# Designing a minibinder against a Paracoccus polyketide cyclase/dehydrase

The target was a polyketide cyclase/dehydrase from Paracoccus, possibly a single domain of it. Its site combined strands and helices, mixing aromatic and aliphatic side chains with many arginines and lysines.

Target sequence: MKFSTRQDTDLASEQLFDFLADFDRLERLMTRRGVVVRRIDPRSEPGVGRGWELSFDWRGKRRNMRLDVVRFDRPELIAIEGQSELFEISIDMAIVALTPTKSRLNMQIDVRPRSMRARLLLQTAKLGKGQLDRKFDLRIAELLGDVTRAAA

The starting binder, an 81-residue miniprotein: DFEEEFEDDVDEALALMALILVIFFGVDLKNPDHFDDKTERFLRIFFSVAKNSGADVDDDEELMALYDEAFDKFEAEDDSQ

Structure prediction before any mutation:
């Protein structure tokens, strides 16, 4: 199951990268929204080897996920791999410089099943995917718009 | 209970998608999404088919056959609405 978006911004590619790479901000955001976040083998700087164990309650059950940064190529690419008991996830954030002051985010999230049972569960969850596609695209655009305004 | 376990596994898939939205754009897990009406209707049909068939839900091939029958019934009902 894939989500993708393309967003053009009034940020230089380095500015956009540094915004996306602010993992301390990401950790605070997740904590504020109800995720228990444990940093795994943390470095003082963001980069490959940074990881998280995430735990949260969803519909009365405790859910767990592990995320790891696997690519961190400033200013062009951040890649994160994740896994839970049933699923693997890839998050790819690719940045293309359009001009010295404008850039493009190409973002893809890919959720993959680890078994036949997990595949059927994803096909069932896909029945609600259309709503999530619209929300994903809109929310990314809103964030990038807010950051652009703050930088101006 | 197979029905409860299967619904919990569907919830995990939806929770994974919700967590992605939390990471990037502010879905609040204190007000979680419910199954949409299509997902709930499919699950009702699926459990009805499984109950009537006596299929072995631990056998991948039989589970796939249950899913295919339930999805065909789901699409037939969806088209009539």
């Amino acid at each position: 199951m894939k989500f993708s978006t393309r967003q053009d911004t009034d940020l230089a590619s380095e500015q956009l990268f540094d915004f996306l790479a602010d993992f301390d901000r990401l950790e605070r955001l997740m904590t504020r929204r109800g995720v228990v976040v444990r940093r795994i083998d943390p470095r003082s700087e963001p980069g490959v080897g940074r990881g998280w164990e995430l735990s949260f309650d969803w519909r009365g059950k405790r859910r767990n996920m592990r995320l790891d940064v696997v690519r961190f190529d400033r200013p062009e690419l951040i890649a994160i791999e994740g896994q839970s008991e049933l699923f693997e996830i890839s998050i790819d954030m690719a940045i293309v410089a359009l001009t010295p002051t404008k850039s493009r985010l190409n973002m893809q999230i890919d959720v993959r099943p680890r078994s036949m049972r997990a595949r059927l569960l994803l096909q069932t969850a896909k029945l609600g995917k259309g709503q999530l596609d619209r929300k994903f695209d809109l929310r990314i655009a809103e964030l990038l718009g807010d950051v652009t305004r703050a930088a101006a | 209970d197979f029905e409860e376990e299967f619904e919990d596994d569907v919830d995990e898939a939806l929770a994974l998608m919700a967590l992605i939205l939390v990471i990037f754009f502010g879905v609040d897990l204190k007000n979680p999404d419910h199954f949409d009406d299509k997902t709930e209707r499919f699950l009702r049909i699926f459990f009805s088919v499984a109950k009537n068939s006596g299929a072995d839900v631990d056998d991948d091939e039989e589970l796939m056959a249950l899913y295919d029958e339930a999805f065909d019934k789901f699409e037939a009902e969806d088209d009539s609405q």

All structures and effects on binding here were computed predictions, not measurements. The starting design had no reliable placement on the target, and each trial altered the running best.

## The binder's helices and first loop

Trial 1 put valine in place of the binder's Ala13, tryptophan in place of Phe42 and isoleucine in place of Phe74: a worse predicted binder. With one change in each helix and neither design convincingly docked, contacts offered no explanation.

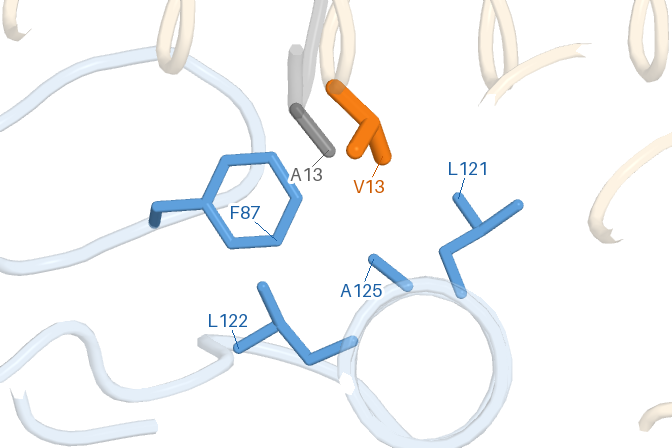
Valine in place of Ala13 near the target's Phe87 and Leu121, with the old side chain gray, the new one orange and target residues blue. Only one of the repeated predictions is pictured each time, with dashes for its possible hydrogen bonds; the text counts only contacts that most of the models share.

With threonine in place of the binder's Val27 in trial 2, predicted binding improved. This loop residue now lay against the target's Arg139 and made a backbone hydrogen bond with its Arg33. Threonine keeps valine's shape but adds a hydroxyl, which plausibly suited these polar neighbours. The change was carried forward.

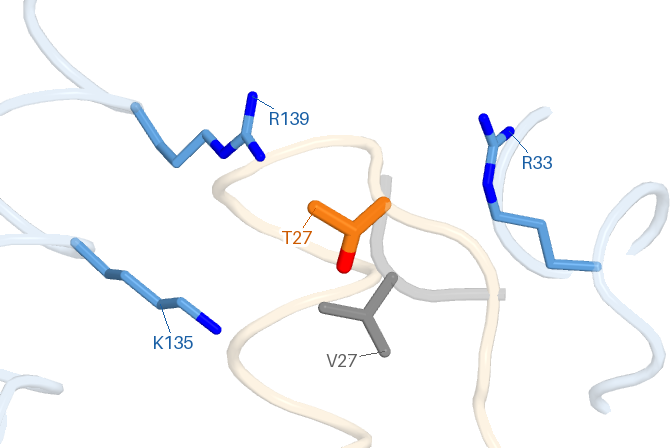
Threonine in place of Val27, with the target's Arg33, Lys135 and Arg139.

Trial 3 set alanine in place of the binder's Phe24, and the variant was predicted to bind more weakly. The ring had reached from the first helix to the target's Ile91, Met93 and Met107. Without it the model could not settle the complex, suggesting that it anchored the binder in this greasy patch.

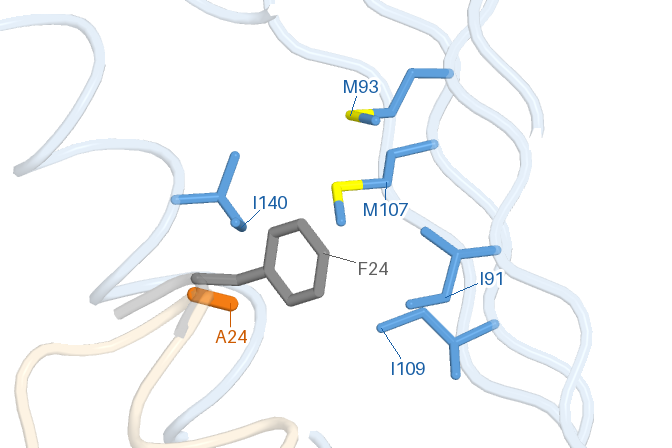
Alanine in place of Phe24, with the target's Ile91, Met93 and Met107.

In trial 4, isoleucine in place of the binder's Phe6, tyrosine in place of Asp8 and isoleucine in place of Asp9 made the modelled binding far worse. Early in the first helix, Phe6 and Asp9 had met the target's Leu121, while Asp8 formed a salt bridge with its Lys61. The variant had no trustworthy placement, and no single change could be blamed.

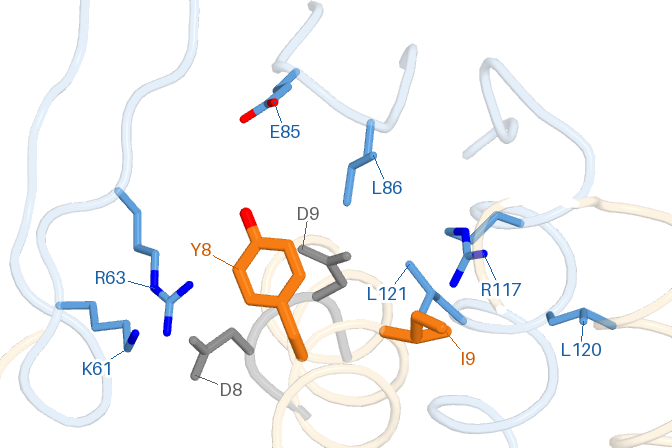
Tyrosine in place of Asp8 and isoleucine in place of Asp9, superposed on the earlier complex near the target's Lys61, Arg63 and Leu121.

For trial 5, phenylalanine in place of the binder's Val10, expected binding was weaker than the running best's. The ring kept valine's contacts with the target's Leu121 and Thr124 and added Ala125, but the binder's Val57 and Tyr67 lost hydrogen bonds to the same helix. The bulk may have nudged that helix away.

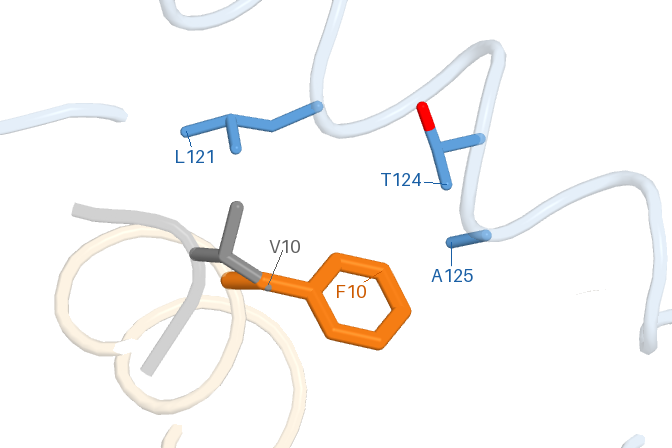
Phenylalanine in place of Val10, with the target's Leu121, Thr124 and Ala125.

## Around the target's Arg59 and Leu120

Trial 6 combined asparagine in place of the binder's Asp11, methionine in place of Leu21 and phenylalanine in place of Tyr67, and predicted binding went up. Asn11 stayed against the target's Arg59 but gave up salt bridges to Arg59 and Arg63. Met21 grazed the target's Lys135, where leucine had lacked a steady partner. In the third helix, Phe67 still rested on the target's Leu120 and Gln123, without tyrosine's hydrogen bonds. Those polar links were evidently dispensable in this combination, though no change could be credited alone. All three were kept.

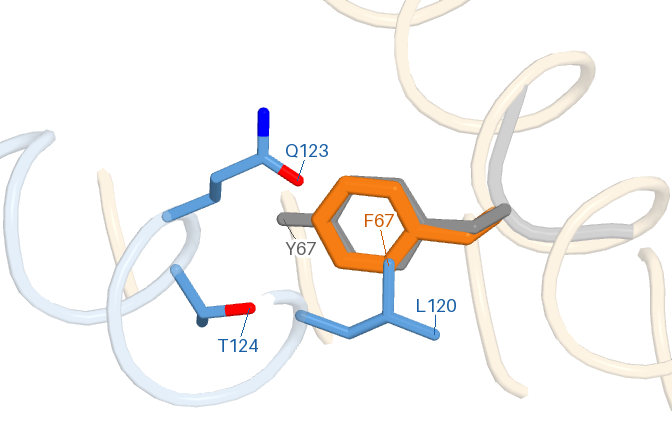
Phenylalanine in place of Tyr67, with the target's Leu120, Gln123 and Thr124.

Trial 7 tried glycine in place of the binder's His34: essentially no change in predicted binding. The loop histidine had only brushed the target's Arg59, and glycine made a backbone hydrogen bond there, perhaps a fair exchange. The running best stayed.

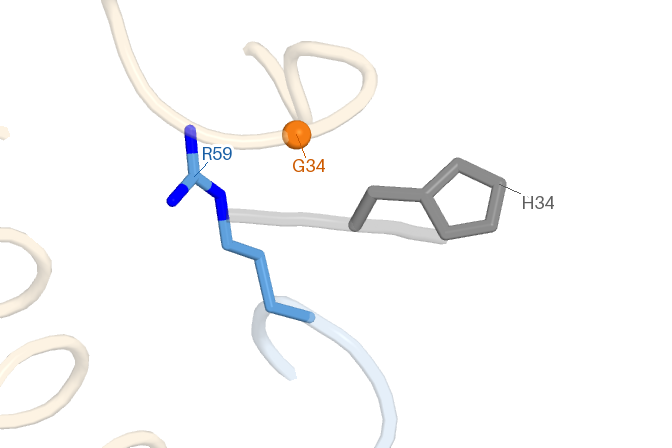
Glycine in place of His34, with the target's Arg59.

Trial 8 had lysine in place of the binder's Leu29, valine in place of Pro32 and tryptophan in place of Met64, and computed binding was impaired. In the loop, position 29 moved from the target's Phe56 to Trp58, while position 32 loosened its hold on Trp58. In the third helix, tryptophan extended methionine's contact with the target's Met116 to Arg119 and Leu120. A charge beside aromatic rings could have been costly, but the effects were not separable here.

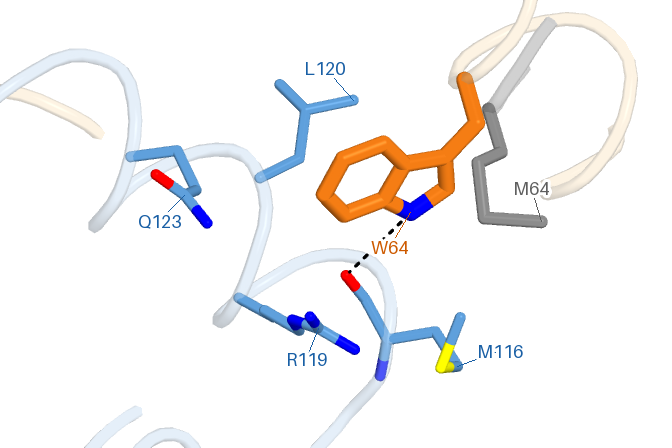
Tryptophan in place of Met64, with the target's Met116, Arg119 and Leu120.

With tyrosine in place of the binder's Phe42, the trial 9 variant was predicted to bind far more weakly. Both rings, on the second helix, lay against the target's Thr124 and Leu127, so local contacts did not explain the drop. Possibly the hydroxyl was buried without a partner; elsewhere, the binder's Asn31 left the target's Trp58 and Arg59.

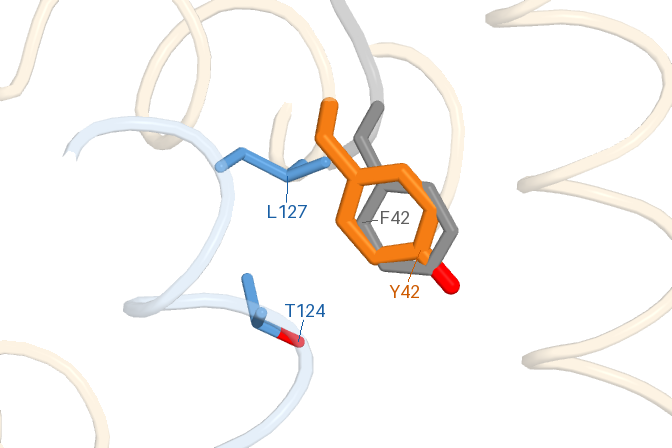
Tyrosine in place of Phe42, with the target's Thr124 and Leu127.

## The target's strands and their surroundings

In trial 10, methionine in place of the binder's Leu19 made the modelled binding worse. Midway along the first helix, leucine had met the target's Val35, Leu54, Phe56 and Met65; methionine kept only Val35 and Phe56. Leucine's forked tip probably filled this hollow better than an unbranched chain.

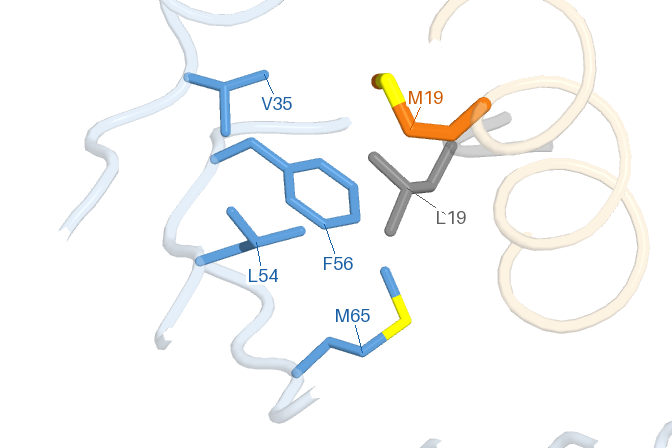
Methionine in place of Leu19, with the target's Val35, Leu54, Phe56 and Met65.

For glutamine in place of the binder's His34, trial 11, expected binding fell below the running best's. Glutamine skimmed the target's Arg59 just as histidine had, while the binder's distant Phe71 lost the target's Leu127. Since glycine had been tolerated, the missing ring was an unlikely cause, and the reason remained unclear.

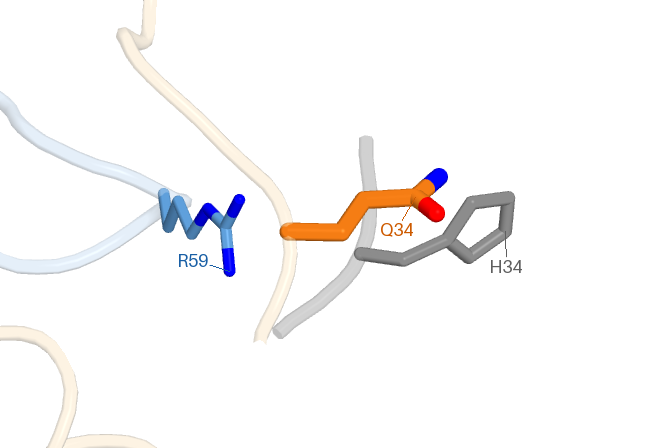
Glutamine in place of His34, with the designs superposed beside the target's Arg59.

Trial 12 placed proline in place of the binder's Ile23, and predicted binding went sharply down. Both residues touched the target's Leu26 and Met30. Proline cannot donate a backbone hydrogen bond, however, so it likely distorted the first helix and the loop beyond, where the binder's Asn31 again lost the target's Trp58 and Arg59.

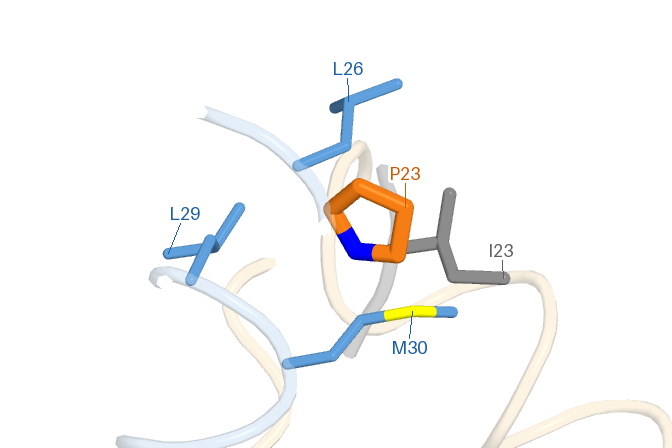
Proline in place of Ile23, with the target's Leu26 and Met30.

Trial 13 used alanine in place of the binder's Leu16: a poorer binder by prediction. Leucine had spanned the target's Met65, Phe87 and Ile89 from the first helix. Alanine reached only Ile89, presumably leaving a gap against the hydrophobic strands.

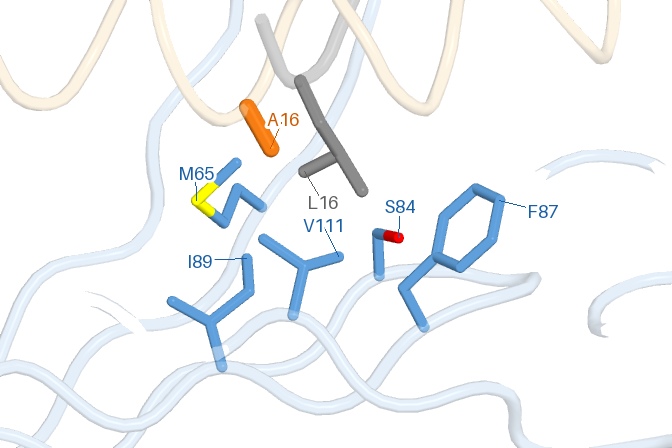
Alanine in place of Leu16, with the target's Met65, Phe87 and Ile89.

Under tyrosine in place of the binder's Asp33, in trial 14, computed binding suffered. The loop traded a backbone hydrogen bond with the target's Arg59 for ring contact with Trp58, and the binder's Met17 lost the target's Met1 and Leu132. The new aromatic contact apparently did not repay those losses.

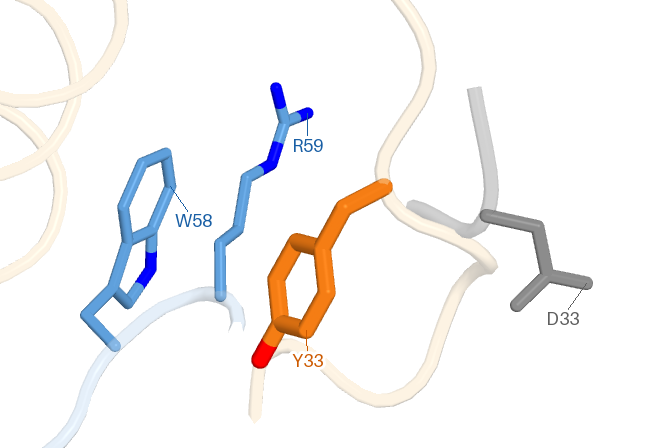
Tyrosine in place of Asp33, with the designs superposed beside the target's Trp58 and Arg59.

## Between the target's Trp58 and Arg139

With glutamate in place of the binder's Phe25, the trial 15 variant was predicted to bind less tightly. At the end of the first helix, the ring had leaned on the target's Phe136, whereas glutamate formed a salt bridge with Arg139. That pairing may not have covered the cost of taking a charge out of water.

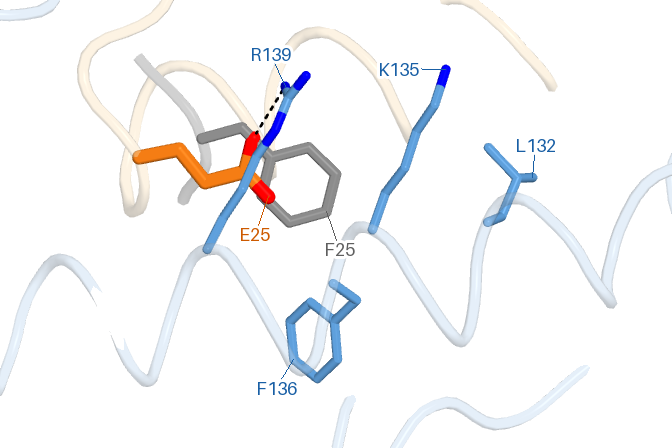
Glutamate in place of Phe25, with the target's Phe136 and Arg139.

In trial 16, valine in place of the binder's Leu19, serine in place of Lys38 and tryptophan in place of Leu43 made the modelled binding much worse. Leu19 had filled the hollow by the target's Phe56, while Lys38 and Leu43, on the second helix, met its Leu127 and Thr124 respectively. The variant could not be docked reliably. Shortening Leu19 was a reasonable suspect, given the methionine result, but it was not isolated.

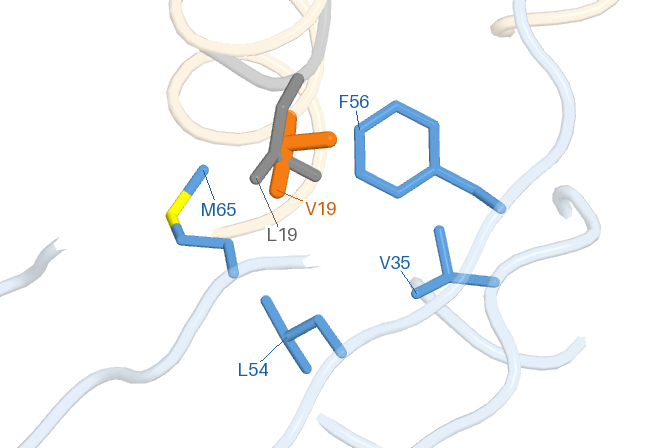
Valine in place of Leu19, with the target's Val35, Leu54, Phe56 and Met65.

For trial 17, tyrosine in place of the binder's Leu14, expected binding was about on par with the running best's. Tyrosine kept this first-helix position against the target's Ala125, hydrogen-bonded to its backbone and reached Leu132. There seemed to be room for a ring but no clear reward, and leucine stayed.

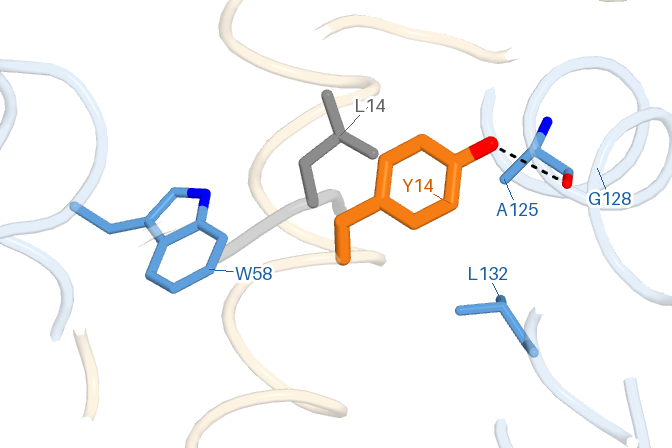
Tyrosine in place of Leu14, with the target's Ala125 and Leu132.

Trial 18 put isoleucine in place of the binder's Phe25, and predicted binding moved little either way. Like glutamate, isoleucine left the target's Phe136 for Arg139, so the earlier penalty probably reflected the charge more than the missing ring. Phenylalanine was retained.

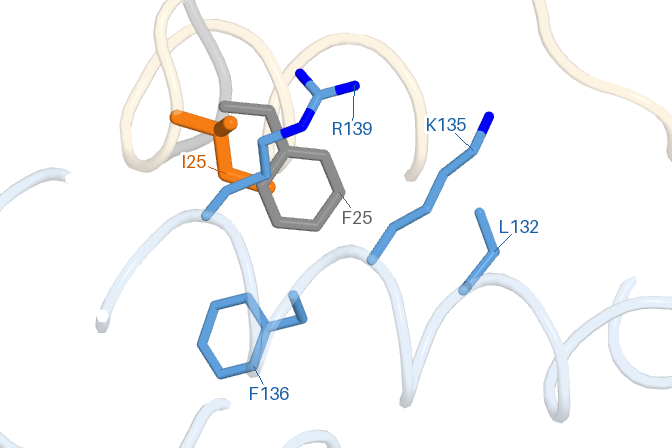
Isoleucine in place of Phe25, with the target's Phe136 and Arg139.

Trial 19 tested valine in place of the binder's Pro32 on its own: a far better predicted binder. Proline had rested against the target's Trp58, and valine made a backbone hydrogen bond with it, perhaps because the loop was now freer and had an amide hydrogen to offer. The binder's Glu12, Met17 and Ile20 also gained contact with the target's Arg63, Lys129 and Phe3 respectively, although its Leu16 lost the target's Ile89. The change was kept, and it suggested that valine's companions had caused the decline in trial 8.

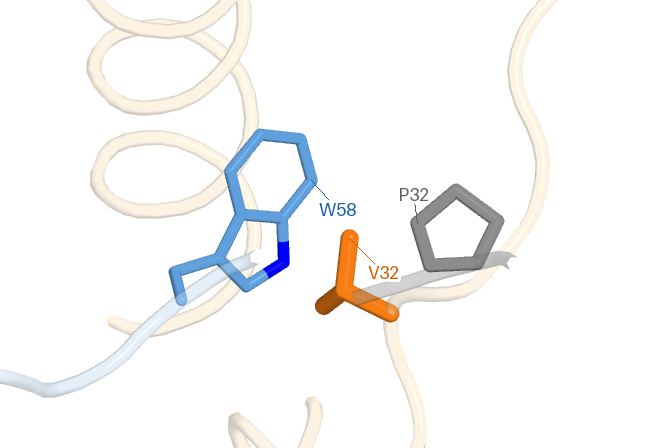
Valine in place of Pro32, with the designs superposed beside the target's Trp58.

## The whole interface

The best design overall carried Asn11, Met21, Thr27, Val32 and Phe67. It had a confidently modelled interface and was predicted to bind far better than the start.

Final sequence: DFEEEFEDDVNEALALMALIMVIFFGTDLKNVDHFDDKTERFLRIFFSVAKNSGADVDDDEELMALFDEAFDKFEAEDDSQ

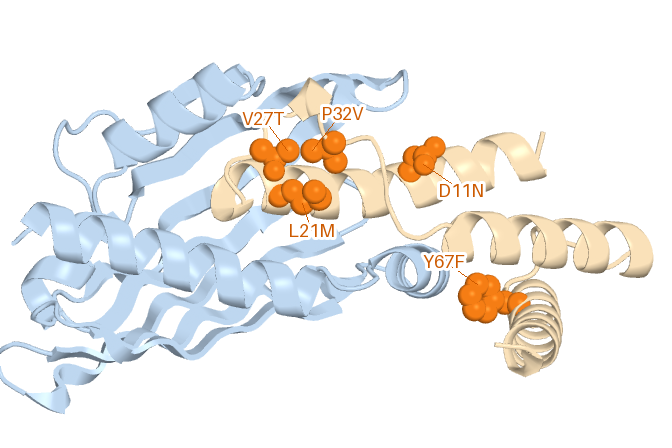
The final complex, with the target pale blue, the binder pale orange and side chains differing from the start as orange spheres.

The predictions favored a long first helix with well-fitted hydrophobic side chains: leucine at 16 against the target's Met65 and Phe87, leucine at 19 against Leu54 and Phe56, and phenylalanine at 24 against Met107 and Ile109. Binder position 25 accepted either phenylalanine or isoleucine, and position 14 either leucine or tyrosine.

In the following loop, they favored valine at 32, for its backbone link to the target's Trp58, and threonine at 27, although that residue made no steady contact in the final complex. The binder's Phe42 and Phe67 covered the target's helix from Leu120 to Leu127, while its Glu12 and Asp60 paired with the target's Arg63 and Arg117.

The models argued against trimming the binder's Leu16 or Phe24, or introducing methionine at 19, proline at 23, glutamate at 25, glutamine at 34, a hydroxyl on Phe42, or large rings at 10 and 33. An added salt bridge or wider contact did not by itself improve predicted binding; a snug hydrophobic fit and a well-placed loop backbone appeared to matter more.